Tuning a nanobody against a bacterial DUF1330 protein

The target, a bacterial DUF1330 domain-containing protein: MTAYMITYLDVTDQEAFDAYRKAAIPSLEPYRVSSLVVDGRFEVLEGMVRPKSIVILEFESMEHAKQWYESSEYAPAIPMRQQAAESSVILVEGVSDTA

The starting binder, a nanobody: QVQLQESGGGLVQAGGSLTLSCAVSGLINLIILIGWFRQAPGKEREFVAAIDARDGSTYYTDSVKGRFTISRDNAKNTVFLQMNSLKPEDTAVYYCAADVLGVQSLYYDEKNYIYWGQGTQVTVSS

Folding the sequences together gives this model.
Amino acid sequence: MTAYMITYLDVTDQEAFDAYRKAAIPSLEPYRVSSLVVDGRFEVLEGMVRPKSIVILEFESMEHAKQWYESSEYAPAIPMRQQAAESSVILVEGVSDTA
Amino acid sequence: QVQLQESGGGLVQAGGSLTLSCAVSGLINLIILIGWFRQAPGKEREFVAAIDARDGSTYYTDSVKGRFTISRDNAKNTVFLQMNSLKPEDTAVYYCAADVLGVQSLYYDEKNYIYWGQGTQVTVSS
């Protein structure tokens, strides 16, 4: 089943965030990853969640997303992201794939 | 790995036209912006034009507005820079660059572009 990684971001140091991206993005190459939302326009219709930016990435499965997140290639970049941005990262399983 | 390959540079007379191409491969679904930058001898690299891969919006530095057009052929993963009414001041090495998963990015800031081509020389003779 497809999985979605939903990240709420507030980038507080853009130079550091750019360094994070340079370190992190090559780690995605072994995985089939698509972007569904990257800093897209959004409106809060109700509730108290107030992110600055939203990123939604699609992975082929929950297992592949976790493998990437925990990989030796990506995991060292996590503290870099946390120093550059306030973030919440949520991984959620999608419904059944229908062609 | 994202790879960017420029082509189409060369020597052209002032007032002439030239089309640059940038062939893009790797991580296509994660690219946000593809941009053109240029560096003239003895000068810093500067922004020329960019296209947003998501919605097709285009951006230009003031000195090229009305003369240069950036466009994209999605079927071939190729971005073009059509350069008309060329001036000697346009002489530079032109670089194609990609912004991958940029958040709060500025389209004109080269630091946001993490993948770069090797460049193609454009020379405009007077």

The site on the target spans a helical stretch from Gln14 to Glu29 and neighbouring strands and loops, including Leu9 to Val11, Val33 to Ser35, Val38 and Asp39. The nanobody meets it mainly with its CDR1 and CDR3 loops. Residues are numbered sequentially along each chain, without an antibody numbering scheme.

All structures and binding effects here are inferred by computation, not observed in experiments. Each mutant carries a swap in the binder and is compared with the parent sequence, meaning the best design so far.

Is the N112R mutant predicted to outperform the starting binder? Yes, and it becomes the parent sequence. In CDR3, Arg112 keeps the backbone hydrogen bond that Asn112 makes to the target's Arg21. The gains appear nearby: the binder's Lys111 forms a salt bridge with target Glu15, and its Ser105 rests against Gln14. Binder Val103 trades contact with Val11 for Asp39. A positive side chain plausibly suits a helix bearing the acidic Glu15 and Asp18.

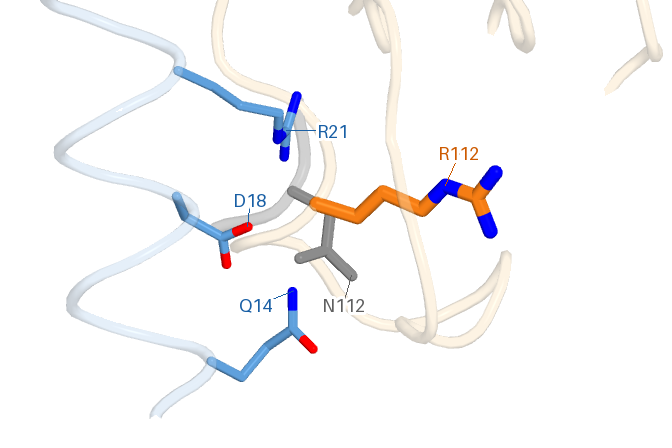
N112R beside target Gln14, Asp18 and Arg21, with the old side chain in gray, the new one in orange and the target's residues in blue. Throughout, dashed lines are the polar contacts of just the one model drawn; the discussion ignores those that don't recur across predictions.

Should we expect R112Y to boost binding? No, expect a decline. Tyr112 keeps the backbone bond to target Arg21 and lies against Gln14, but carries no charge. The binder's Val103 also loses its backbone hydrogen bond to Gln14. An aromatic ring seems a poor substitute for arginine beside this polar helix.

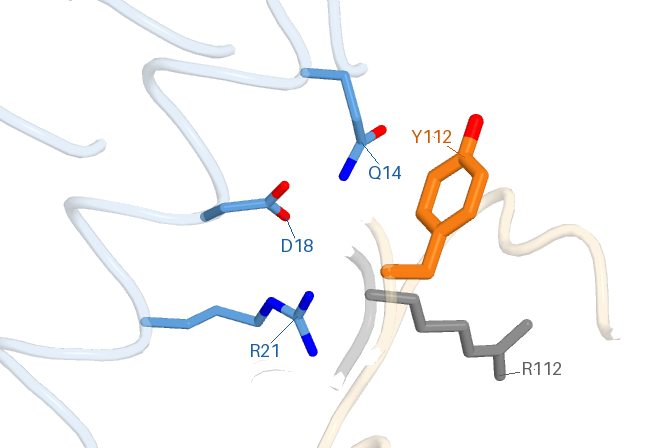
R112Y with target Gln14, Asp18 and Arg21.

What's the verdict on K111T? Neutral: predicted binding is about the same, and the parent sequence keeps Lys111. This CDR3 lysine forms a salt bridge with target Glu15, whereas threonine makes a hydrogen bond to Asp18. One polar contact apparently compensates for the other.

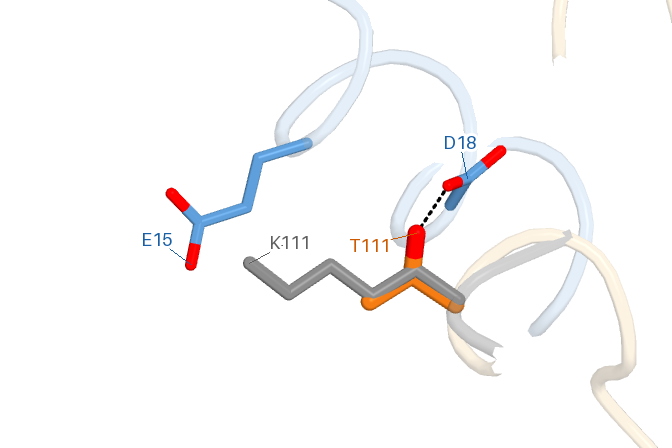
K111T with target Glu15 and Asp18.

How should L101A affect complex formation? It is predicted to be strongly disfavoured. Leu101 in CDR3 touches both Ile25 and Val38 of the target, while alanine reaches only Val38. The binder shifts, and its Asn29 and Leu30 lose contacts at target Ser34 and Ser35, despite new contacts elsewhere. Leucine's bulk probably helps seat the nanobody between helix and strand.

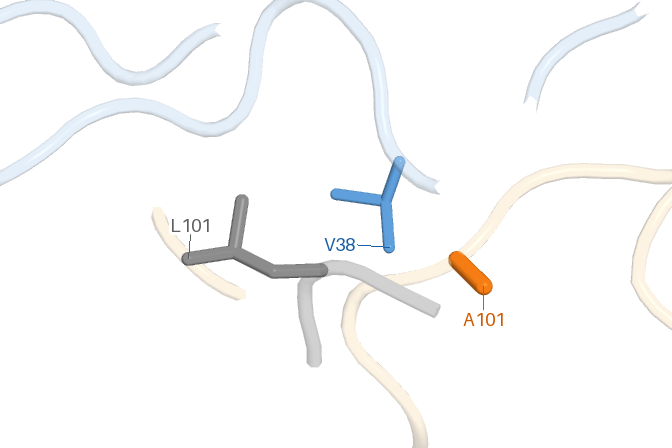
L101A near target Val38, with the old binder laid onto the new pose.

Does the L101V mutant beat the parent sequence in predicted binding? No, it falls far short. The model finds no reliable placement for this binder, so there are no new contacts to compare. Valine is hydrophobic but shorter than leucine and branched next to the backbone, which may leave it unable to span target Ile25 and Val38.

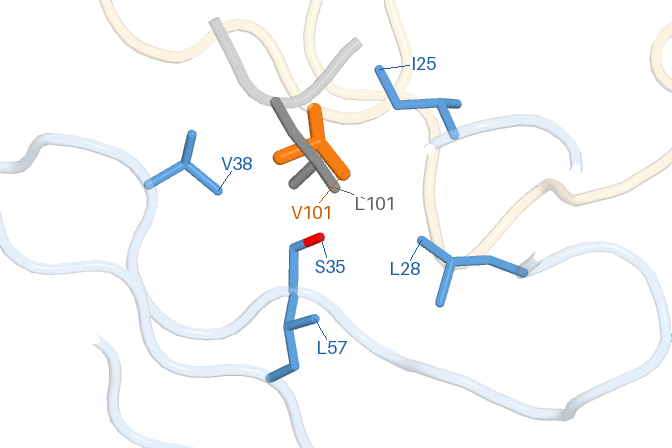
L101V with target Ile25, Leu28, Ser35, Val38 and Leu57.

Is a boost in binding likely from I32K? Yes, a boost is predicted, and this mutant becomes the parent sequence, carrying Arg112 with it. Ile32 in CDR1 rests on target Val38, while Lys32 forms a salt bridge with the adjacent Asp39. In CDR3, the backbone of Gln104 and the side chain of Arg112 gain hydrogen bonds to target Gln14, and Val103 returns from Asp39 to Val11. Pairing with the acid seems to be worth more than the hydrophobic contact it replaces.

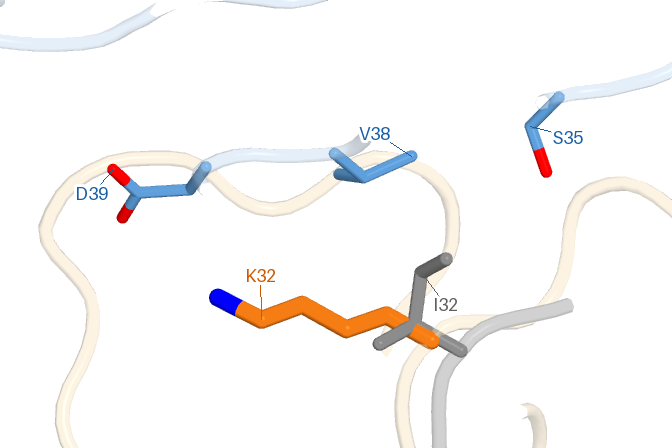
I32K with target Ser35, Val38 and Asp39.

What's the call on L101I? Very unfavourable, with much weaker predicted binding. In the current parent sequence Leu101 sits against target Val38; isoleucine touches Leu57 instead. The binder's Lys32 loses its salt bridge, and both new hydrogen bonds to target Gln14 disappear. Since the two side chains are the same size, shape appears to matter here as well as bulk.

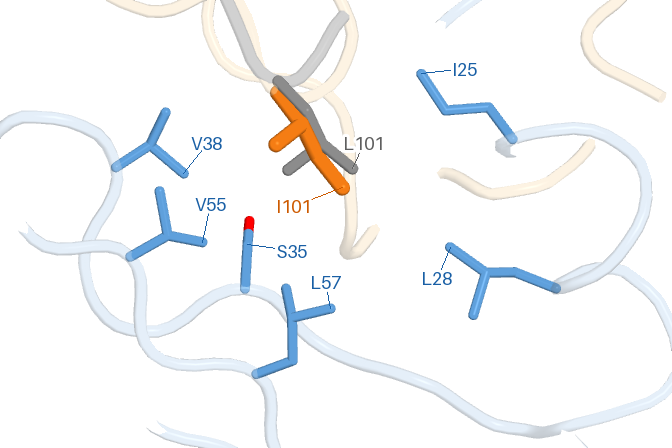
L101I with target Ile25, Leu28, Ser35, Val38, Val55 and Leu57.

What does R112G do to complex formation? The model disfavours it heavily. In this parent sequence, Arg112 lies against target Gln14, hydrogen bonds to it and forms a salt bridge with Asp18, although it also sits near the like charge of Arg21. Glycine retains only the backbone bond to Arg21. The binder's Lys111 loses Glu15 and its Gln104 loses Gln14, suggesting that the arginine also steadies its neighbours.

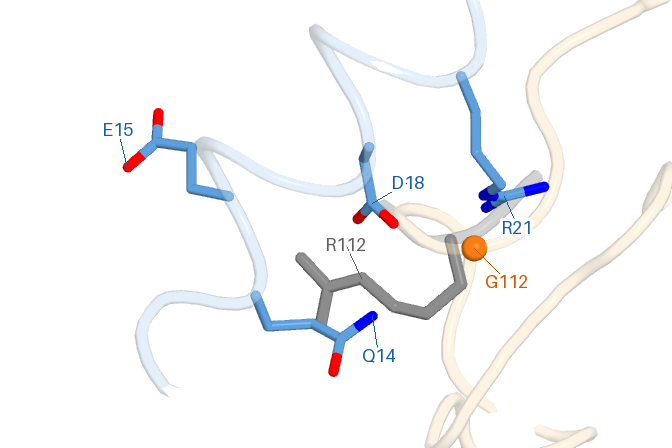
R112G with target Gln14, Glu15, Asp18 and Arg21.

Can we say that the Y115W mutant outperforms the parent sequence? No, it is predicted to do far worse. Tyr115, at the end of CDR3, rests on target Ile25, whereas tryptophan contacts Lys22. The binder moves, and its Gln1, Asn29 and Leu30 lose contacts with target Glu29, Ser35 and Ser34, respectively. The larger ring probably cannot fit the original arrangement.

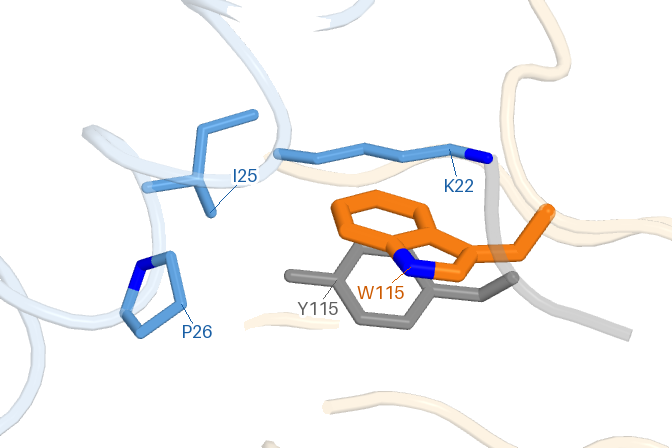
Y115W with target Lys22, Ile25 and Pro26.

Should Y115F strengthen binding? No, a decline is expected. Phenylalanine keeps the contact with target Ile25, yet the binder's Lys32 loses its salt bridge, and Gln104 and Arg112 lose their hydrogen bonds to target Gln14. Tyrosine's hydroxyl has no identified partner on the target, so the local contacts do not explain why removing it matters.

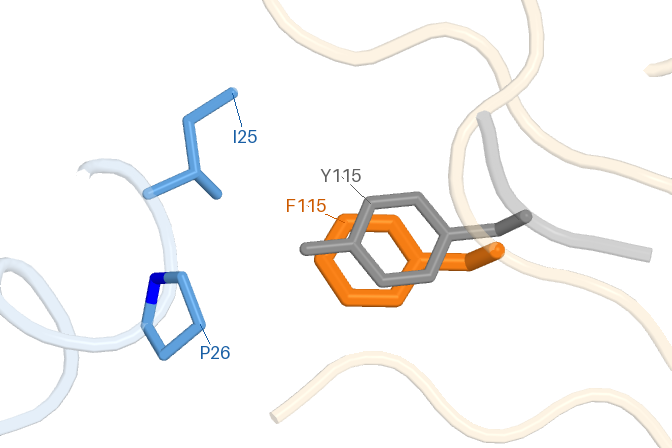
Y115F with target Ile25 and Pro26.

What's the verdict on L27K? Strongly unfavourable: modelled binding is much weaker. Leu27 in CDR1 lies against target Ile25 and Glu29. Lysine still touches Glu29 and adds a hydrogen bond to the backbone of target Tyr31, but it loses Ile25 and forms no salt bridge. Two binder hydrogen bonds to Gln14 also go. The hydrophobic contact seems more useful here than a charge near an acid.

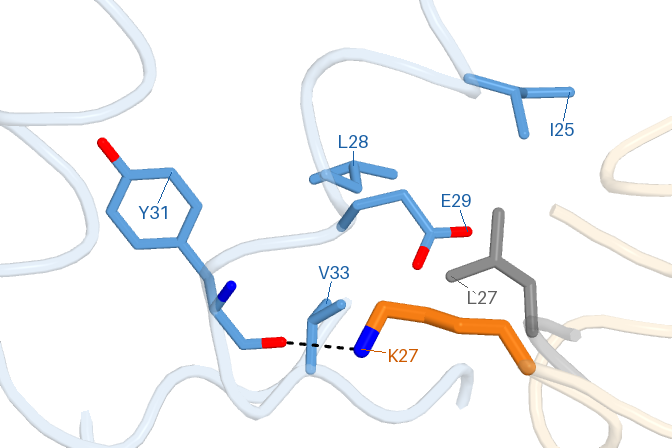
L27K with target Ile25, Leu28, Glu29, Tyr31 and Val33.

How does R112Y affect complex formation now that the binder has Lys32? It is predicted to be strongly disfavoured. Tyrosine keeps the backbone bond to target Arg21 and still touches Gln14, but gives up arginine's hydrogen bond to Gln14 and salt bridge with Asp18. The binder's Lys111 also loses Glu15. The drop is larger than before, perhaps because this parent sequence has more polar contacts to lose.

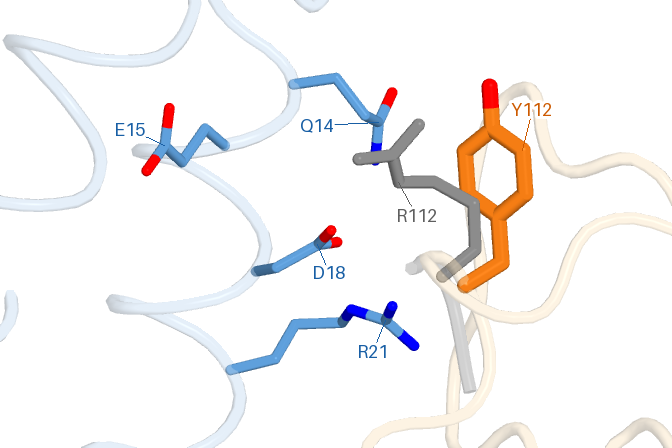
R112Y with target Gln14, Glu15, Asp18 and Arg21.

Does the R112N mutant, which restores the starting residue, outdo the parent sequence? No, its predicted binding is far poorer. Asparagine keeps only the backbone bond to target Arg21, apparently too short to engage Gln14 or Asp18. The binder's Lys111 and Gln104 lose their links to Glu15 and Gln14. Lys32 evidently does not make the arginine dispensable.

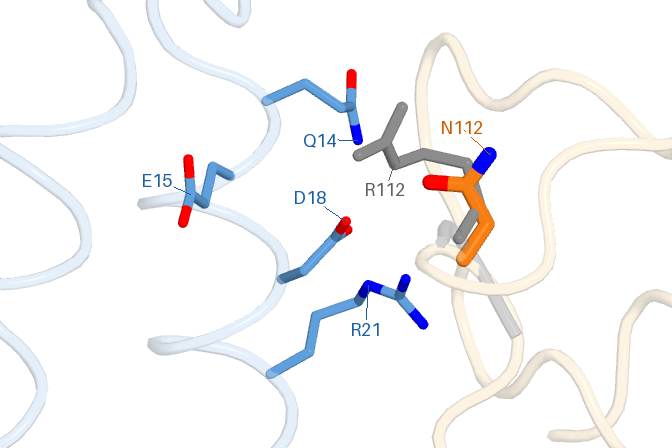
R112N with target Gln14, Glu15, Asp18 and Arg21.

Should we expect tighter binding from Q104G? No, expect it to weaken. Gln104 in CDR3 rests on target Val11 and hydrogen bonds to that residue's backbone and to Ser53, while its own backbone bonds to Gln14 and Asp39. Glycine preserves only the Asp39 bond, and the binder's Lys32 loses its salt bridge. Extra hydrophobic contacts from binder Leu101 do not appear to replace this polar anchor.

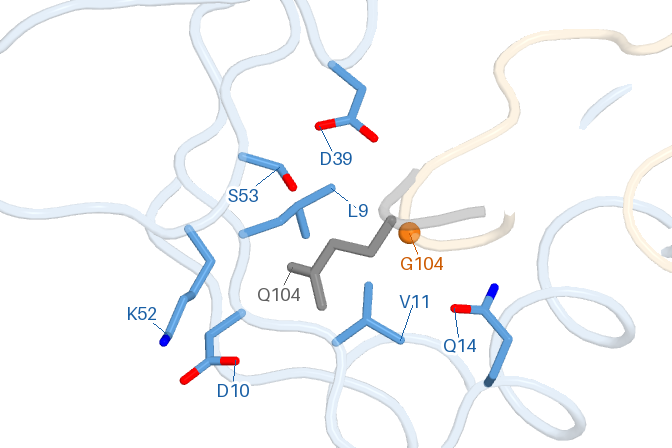
Q104G with target Leu9, Asp10, Val11, Gln14, Asp39, Lys52 and Ser53.

What's the call on N29R? Unfavourable, with weaker predicted binding. The binder's Asn29, in CDR1, makes a backbone hydrogen bond to target Ser35. Arginine keeps it, adds another and touches Ser34, but brings its charge close to the target's Arg32. Repulsion may outweigh those gains, and the binder also loses its salt bridge to Asp39 and two hydrogen bonds to Gln14.

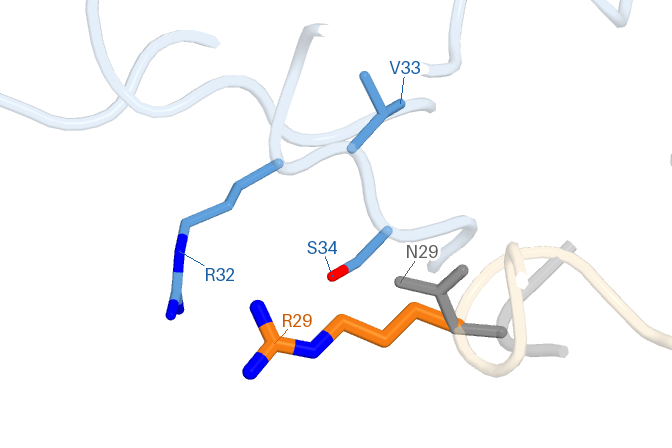
N29R with target Arg32, Val33 and Ser34.

What is the outlook for complex formation with R112Q? It is computed to be much less favourable. Glutamine preserves a good deal: contact with target Gln14, a hydrogen bond to it and the backbone bond to Arg21. However, the salt bridge with Asp18 becomes an ordinary hydrogen bond, and binder Gln104 loses its bond to Gln14. This points to positive charge as an important part of arginine's contribution.

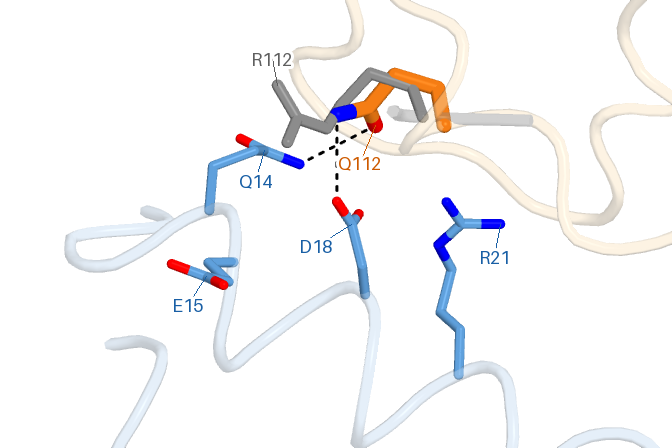
R112Q with target Gln14, Glu15, Asp18 and Arg21.

Is the R112H mutant predicted to surpass the parent sequence? No, it trails by a wide margin. Histidine touches target Gln14, hydrogen bonds to Asp18 and keeps the backbone bond to Arg21. The binder nonetheless loses its salt bridges to Asp18 and Glu15, along with two hydrogen bonds to Gln14. Shorter and mostly uncharged at neutral pH, histidine probably cannot stand in for arginine.

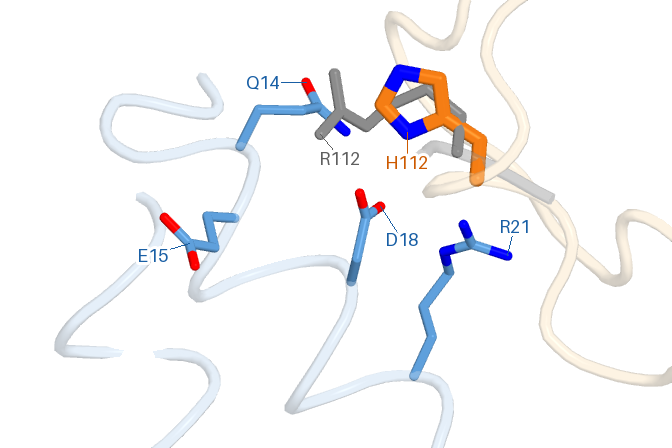
R112H with target Gln14, Glu15, Asp18 and Arg21.

Is K32D likely to boost binding? No, expect a steep decline. The binder's Lys32 pairs with target Asp39, whereas aspartate merely touches Val38, and two hydrogen bonds to target Gln14 are lost as well. Reversing the charge removes an attraction and probably adds repulsion from Asp39.

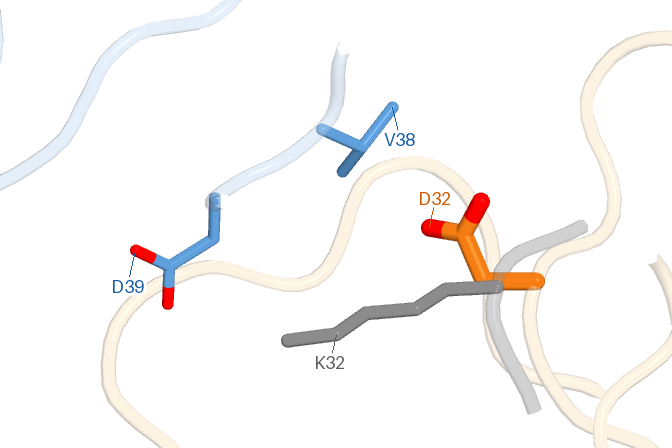
K32D with target Val38 and Asp39.

What's the verdict on L27Y? Very unfavourable, with much weaker binding predicted. Like lysine at this position, tyrosine keeps contact with target Glu29 but loses Ile25. Farther away, the binder's Lys32 loses Asp39, Val103 loses Val11 and Gln104 loses Gln14. A compact aliphatic side chain seems to fit this part of the helix better than a broad ring.

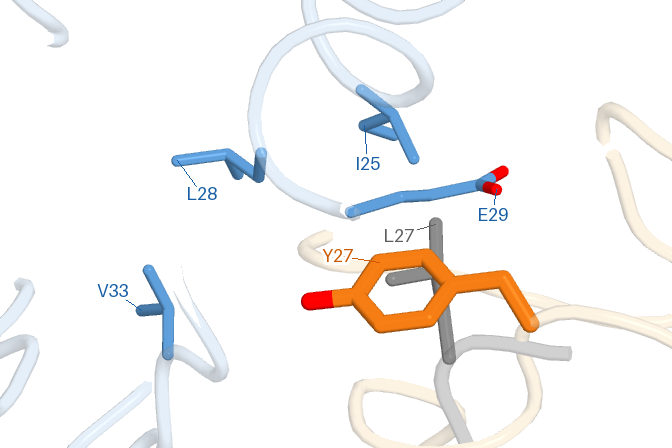
L27Y with target Ile25, Leu28, Glu29 and Val33.

The best design overall is N112R+I32K, which has a confidently modelled interface and is predicted to bind far better than the starting nanobody.

Its sequence: QVQLQESGGGLVQAGGSLTLSCAVSGLINLIKLIGWFRQAPGKEREFVAAIDARDGSTYYTDSVKGRFTISRDNAKNTVFLQMNSLKPEDTAVYYCAADVLGVQSLYYDEKRYIYWGQGTQVTVSS

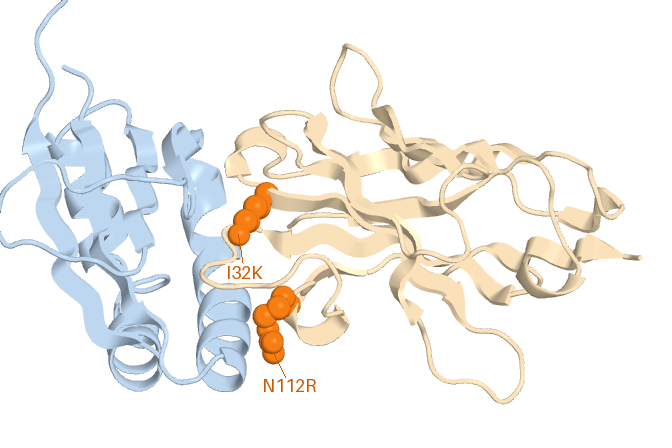
The whole final complex, with the target in pale blue, the binder in pale orange and the side chains that differ from the start as orange spheres.

For this target, the predictions favour positive charges facing particular acids: binder Arg112 beside Asp18 and Gln14, and binder Lys32 beside Asp39. Position 111 is more forgiving, accepting lysine or threonine. They also favour a polar anchor, binder Gln104, that bonds to target Val11 and Ser53.

The hydrophobic contacts call for specific shapes: leucine at binder position 101 against target Val38, and leucine at 27 and tyrosine at 115 against Ile25. The binder's Leu30, Asp99, Val100 and Val103 also carry the modelled interface, although no mutant tests them.

The predictions argue against a neutral residue at binder position 112, an acid at 32, glycine at 104, and arginine at 29, close to the target's Arg32. They also discourage shrinking or rebranching Leu101, putting lysine or tyrosine at 27, and changing the ring at 115, even when a swap looks conservative.